A binder for this face of RsfS, the bacterial ribosomal silencing factor, has two kinds of chemistry to deal with. Tryptophans, tyrosines and leucines form a greasy patch, while a serine-bearing loop and acidic side chains lie close by. Covering the patch is generally favorable, but polar groups stripped of water need new partners.

The RsfS sequence was: MTVRLSAEHKARQAAQAALEKTAMDVMVLDVQRLSSVTDYFLVCSGKSTTHVQTISEAIREGLKAQGVRPLHAEGVAESGWVLLDYGDVLVHIFLEDTRLYYALERLWGDAPTLSLEA

The starting design, a 63-residue helical minibinder, was: GPLTKKEISKKRIEALKILEKLTKGEPLTPEEEKALEEAIEIHKNPEPDPSAYLFEKYLKKLQ

Backbone model:
Amino acid sequence: MTVRLSAEHKARQAAQAALEKTAMDVMVLDVQRLSSVTDYFLVCSGKSTTHVQTISEAIREGLKAQGVRPLHAEGVAESGWVLLDYGDVLVHIFLEDTRLYYALERLWGDAPTLSLEA
Amino acid sequence: GPLTKKEISKKRIEALKILEKLTKGEPLTPEEEKALEEAIEIHKNPEPDPSAYLFEKYLKKLQ
């Protein structure tokens, strides 16, 4: 029996995996006090559909290595958007234009952000 | 006339705050009730997009 990973730990691991693949504008919002449907909202950008796919794969593999799999995945890199739903962490990987179009992080503009530096 | 994709997404996103109020048990104004009803009607389009997925998570939370 192992200790279950906290939502914050999973969000940080996902953000680290994204940064390792040079995702742009990686932001993790702590929405525990603002949202009834998740605890952390990770948003990041890729430069191309191939880059979005690479970021998505890195996040999935990084969490899988720790025994964590998404409850649901939606979107495709070719549409400019991929979602990985881990329940207590929602991950959105956007092409830059698609991110600006939806601007979902503004829903929780007052949420604290996690520091991603070691 | 018919709503554009951008107008549809905007209506869903605006309604997300209203859905959050409902999950917290807060009362809605008549304007908020109307906006939510419009967004629910629009949400019958099943194409995947980021606003639709989040909107659906809130709807399921309320059921």

Every structure and binding outcome here was computed from a modeled interface, not measured. Each variant was built on and compared with the best design so far, called the template.

For S9->R with D49->Y, the model expected binding to fall sharply. Binder S9, in helix 1, and D49, in a loop, had both rested against target Y102, and the variant could not be placed reliably. Two larger side chains may have crowded that tyrosine.

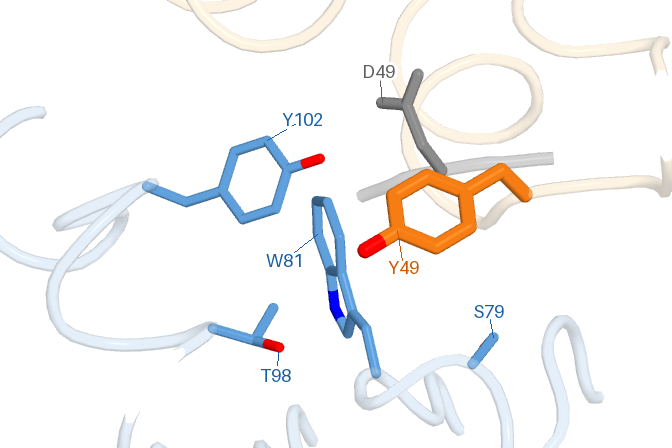
D49->Y near target W81, T98 and Y102, with the old side chain gray, the new one orange and target residues blue. These views use one predicted model apiece and draw its polar contacts as dashes; a bond that most other predictions lack is treated as absent in the text.

A quick pass on P48->K, P50->Y and K57->Y predicted badly hurt binding. In helix 3, binder P50 had nestled against target W81, F94 and Y102, while binder K57 formed a salt bridge with target D85. No convincing complex emerged, perhaps because a compact hydrophobic fit and a charge pair were disturbed together.

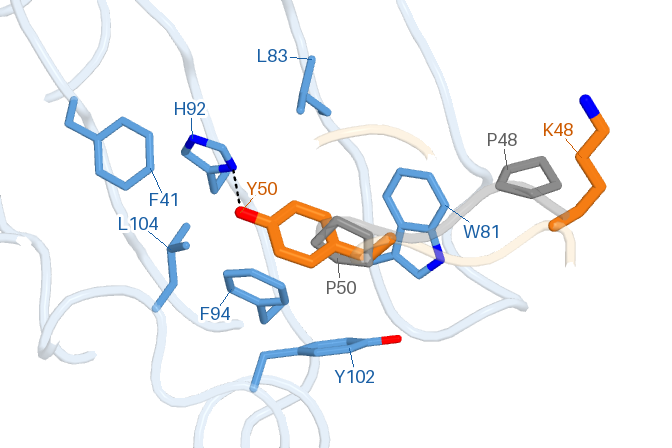
P50->Y and P48->K beside target W81, F94 and Y102.

On this prediction, L54->N with K61->R would make binding much weaker. Binder L54 had touched target W108, and binder K61 target S36. The variant's placement was uncertain, but a polar amide was plausibly a poor substitute for leucine beside a tryptophan.

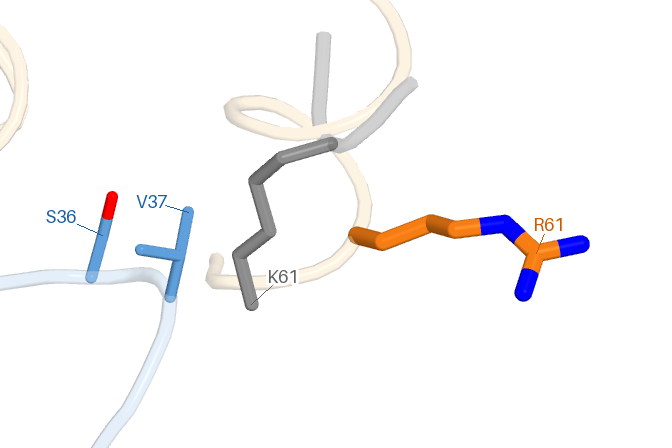
K61->R overlaid on the template's pose, near target S36 and V37.

For L16->Q with E20->D, the model expected binding to fall. Binder Q16 still reached target L107, and the shorter acid kept its hydrogen bonds to target S36. The contacts explained little, though glutamine may have been too polar a neighbor for leucine.

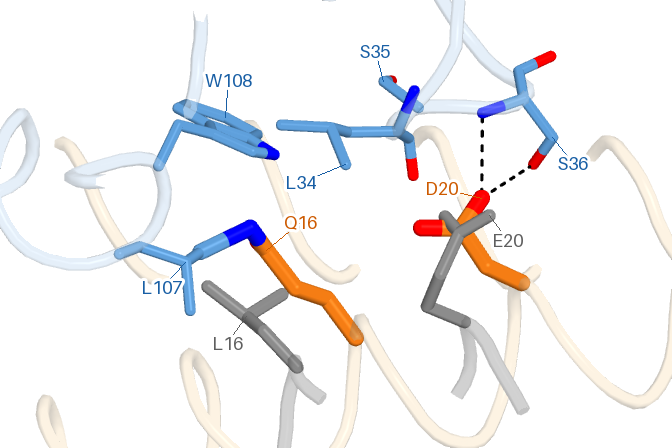
E20->D and L16->Q with target S35, S36 and L107.

I13->V with Y58->A seemed, in the model, to hurt binding. The binder's position 13 traded target L104 for L107. Alanine at 58 lost the tyrosine's hydrogen bond to target S35 and only grazed target V37, suggesting that the trimmed side chains covered too little.

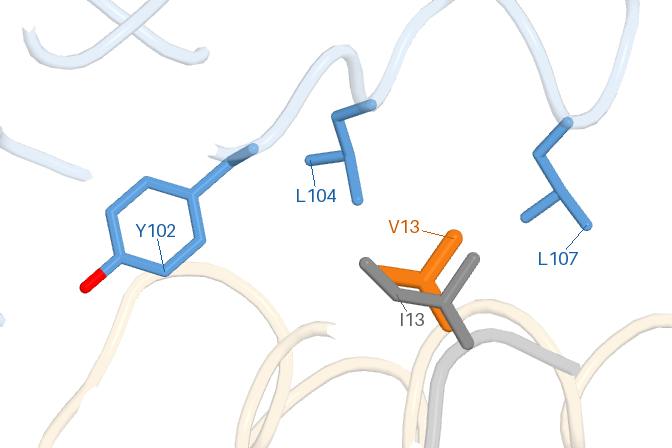
I13->V among target Y102, L104 and L107.

Together, S9->D, I13->V and Y58->H were predicted to make binding weaker. Binder D9 gained a hydrogen bond to target Y101, but binder K6 lost its hold on the same residue. The valine again moved to target L107, and the histidine kept target V37 without bonding to target S35. The gains apparently fell short of the losses.

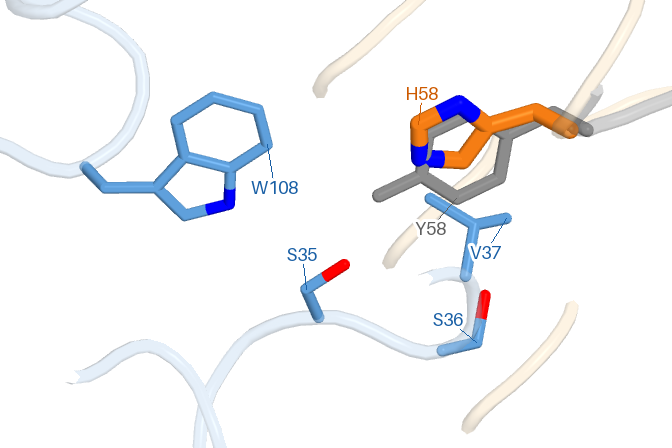
Y58->H near target S35, V37 and W108.

For S9->A with E20->D, the model expected binding to hold about level. Alanine still lay against target Y102, and aspartate preserved the hydrogen bonds to target S36. The shorter acid therefore looked tolerable, which pointed toward glutamine as the likelier problem in the earlier pairing. The starting design remained the template.

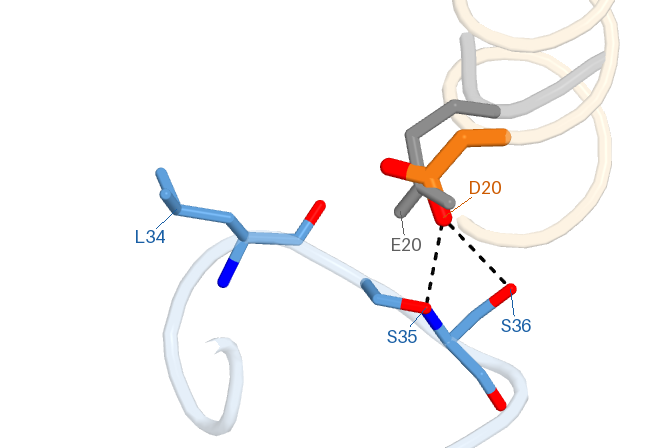
E20->D beside target L34, S35 and S36.

A quick pass on L54->F with Y58->H predicted a large loss of binding. Binder F54 reached beyond target W108 to F41, L90, H92 and L104, yet the binder lost hydrogen bonds from position 58 to target S35 and from T23 to target S36. The ring may have wedged the binder away from that loop: touching more residues need not mean fitting better.

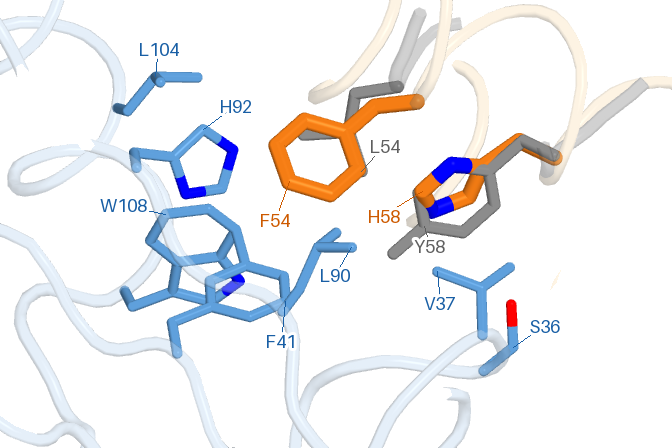
L54->F and Y58->H with target V37, F41, H92 and W108.

On this prediction, E20->I with Y58->R would make binding weaker. The binder adopted a different pose, with I20 against target W81 and L104 and binder R58 lacking a steady partner. Isoleucine cannot replace a carboxylate's hydrogen bonds, which may explain why position 20 left the serines.

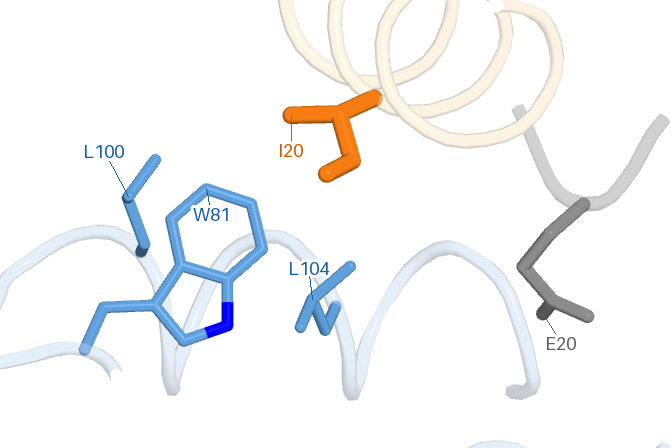
E20->I in overlaid binders, near target W81, L100 and L104.

For K6->D, E20->F and D49->E, the model expected binding to drop steeply. Binder K6 had engaged target Y101, and binder E20 the serine loop. With no dependable placement, the cause stayed unclear, although losing the acid at 20 was one candidate.

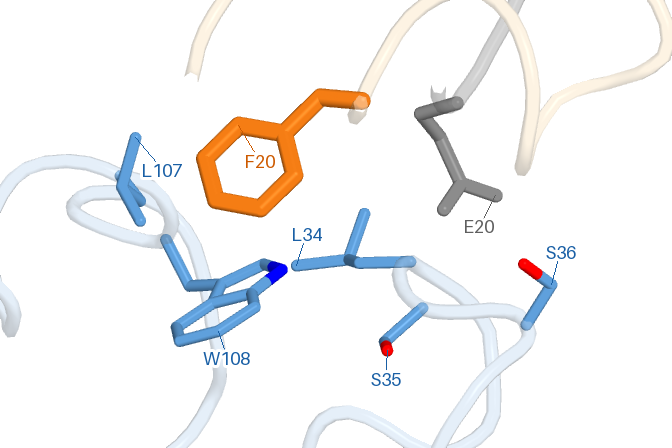
E20->F overlaid on the template's pose, near target S35, S36 and W108.

E20->L, P48->L and P50->M seemed to hurt predicted binding severely. The model found no trustworthy arrangement. The changes removed both the acid that bonded to target S36 and the proline beside target W81, and flexible hydrophobic side chains apparently did not compensate.

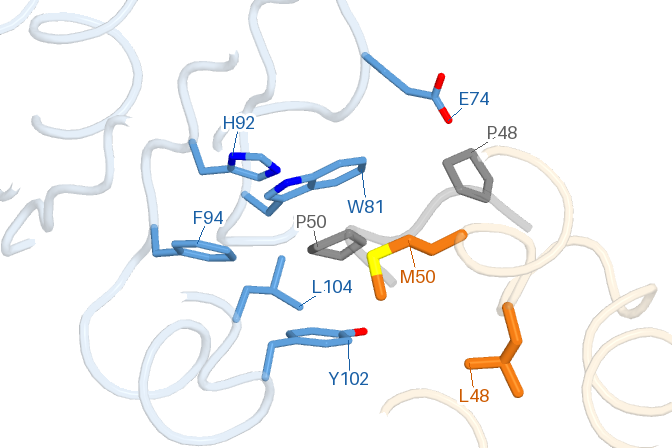
P50->M and P48->L overlaid on the template's pose, near target E74, W81 and F94.

As modeled, S51->H with Y53->L would make binding far weaker. Binder H51 gained a hydrogen bond to the backbone of target Y102. However, binder Y53 had spanned target H72, L83 and D85, hydrogen bonding to the last, and leucine kept only L83. Losing the ring and its hydroxyl probably mattered, though contacts from binder S9, I13 and Y58 also disappeared.

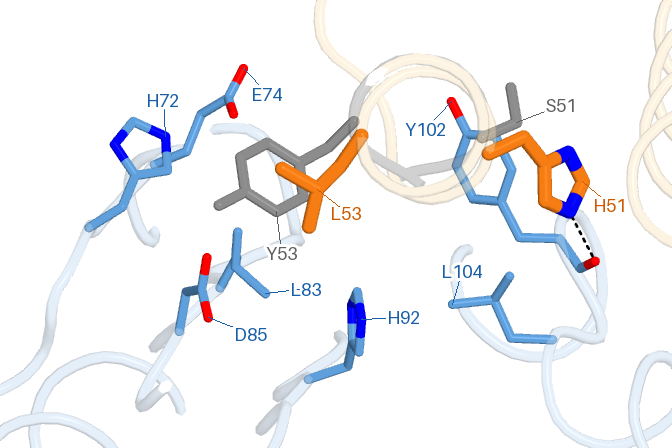
Y53->L and S51->H with target H72, L83, D85 and Y102.

For I13->F with L16->V, the model expected binding to rise. Binder F13 covered both target L104 and L107, while the smaller V16 only brushed L107. Elsewhere, binder L54 picked up target F41, and binder K61 target V37. The broad ring plausibly suited the leucine patch, although the two changes were not separated. This variant became the template.

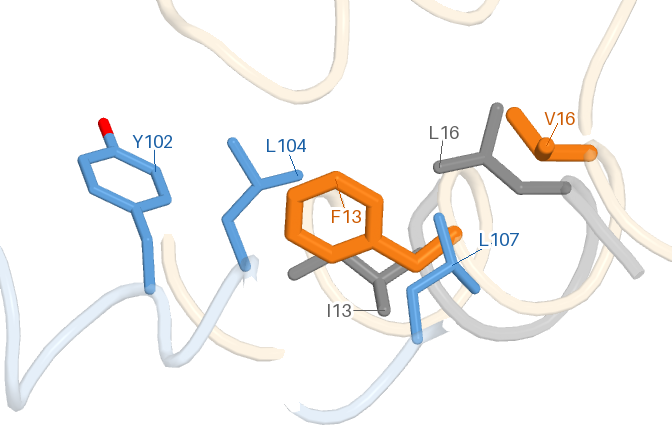
I13->F and L16->V beside target Y102, L104 and L107.

A quick pass on F13->W, E20->S and Y53->H predicted much poorer binding. No reliable complex was found. Tryptophan may have been too bulky for the leucine patch, or the shorter side chains at 20 and 53 may have fallen short of target S36 and D85.

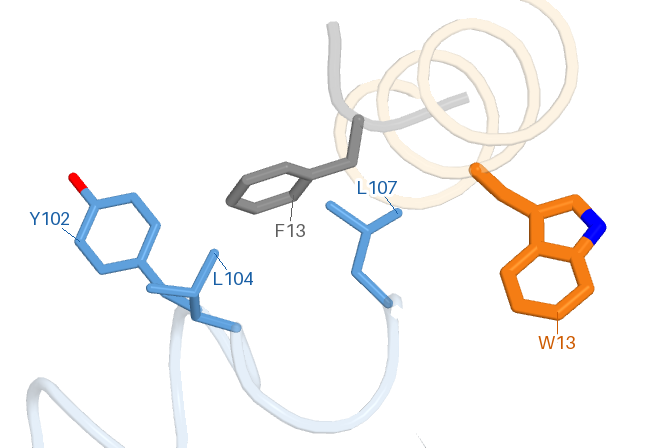
F13->W overlaid on the template's pose, near target Y102, L104 and L107.

On this prediction, E20->L, Y53->L and L54->V would weaken binding greatly. The binder sat differently, with L20 on target W81, Y102 and L104, and its positions 53 and 54 made no lasting contact. As with isoleucine earlier, a greasy residue at 20 ended up on the hydrophobic patch, suggesting that the polar contacts helped set the orientation.

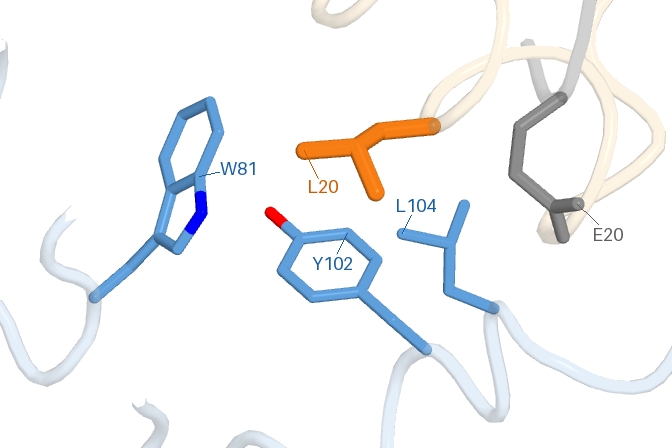
E20->L in overlaid binders, near target W81, Y102 and L104.

For T23->Y, P48->S and P50->S, the model expected binding to plunge. Binder T23 had hydrogen bonded to target S36, while the prolines lay against target E74 and the aromatic cluster around W81. The variant had no credible placement. Large and small replacements for binder P50 had now fared alike, hinting that proline's shape or rigidity mattered, though it was never changed alone.

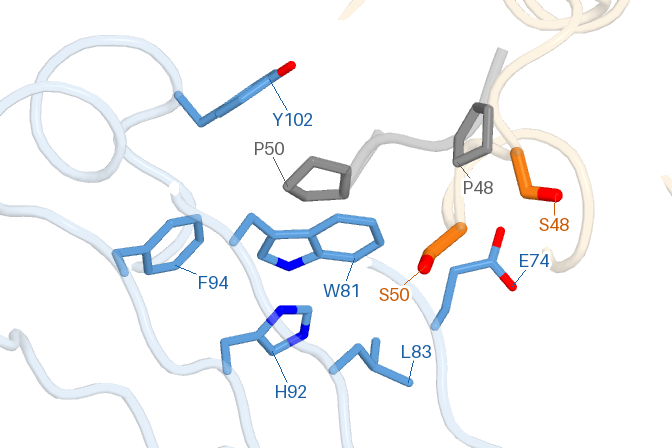
P50->S and P48->S overlaid on the template's pose, near target E74, W81 and Y102.

F13->I with H43->F seemed, in the model, to hurt binding badly. Isoleucine still touched target L104 and L107, and the binder's position 43, in helix 2, had no steady target contact before or after. Binder L54 lost target F41, but the contacts did not explain so large a drop.

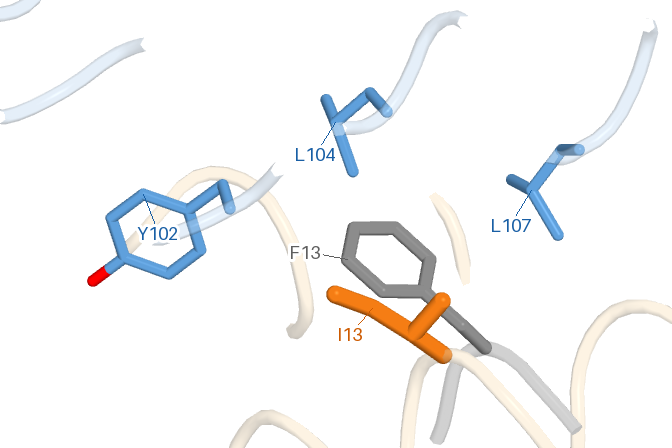
F13->I among target Y102, L104 and L107.

On this prediction, V16->L, E20->D and L28->I would make binding stronger. The pose shifted, with binder L16 meeting target W108 and binder D20 hydrogen bonding to target S35 and the backbone of S36. Binder I28 had no steady target contact. Binder S9 and K10 gained hydrogen bonds to target Y102 and Y101, respectively, while the binder's positions 48 to 50 gave up some packing. Aspartate had brought no gain in earlier combinations, so the benefit may have depended on its neighbors. All three changes were kept.

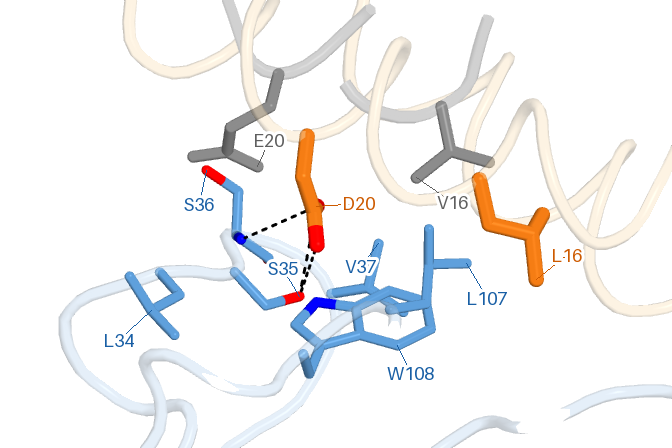
E20->D and V16->L with target S35, S36, L107 and W108.

That variant was the best overall, with a confidently modeled interface and far better predicted binding than the start. Its net changes were I13->F, E20->D and L28->I, since position 16 had returned to leucine.

Its sequence was: GPLTKKEISKKRFEALKILDKLTKGEPITPEEEKALEEAIEIHKNPEPDPSAYLFEKYLKKLQ

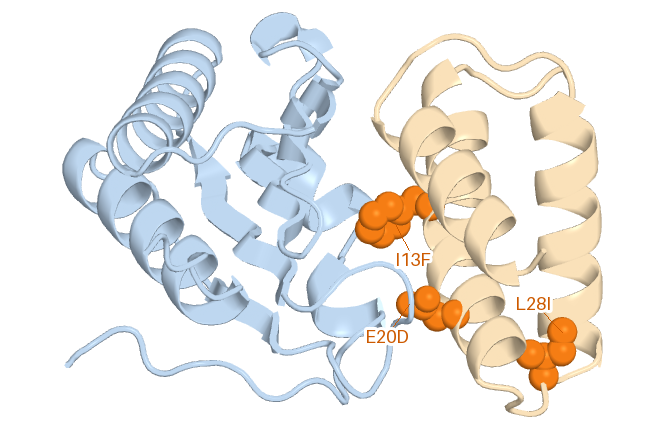
The final complex, with RsfS pale blue, the binder pale orange and the side chains that differ from the start as orange spheres.

The predictions favored a binder that covered the hydrophobic patch while holding its polar edges. On helix 1, that meant phenylalanine at 13, which finished against target W81, Y102, L104, L107 and W108, and a nonpolar neighbor such as leucine at 16. It also meant an acid at 20 to accept hydrogen bonds from the serine loop. In the final model, binder K17 added a salt bridge to target D110.

On helix 3, the favored set was a compact proline at 50 and leucine at 54 against target W81 and L83, tyrosine at 53 and lysine at 57 to pair with target D85, and tyrosine at 58 over target V37. Because changes always came in groups, these preferences were inferences. The predictions disfavored variants that put a hydrophobic residue at 20, replaced P50 or either of those binder tyrosines, or made position 54 polar, smaller or bulkier.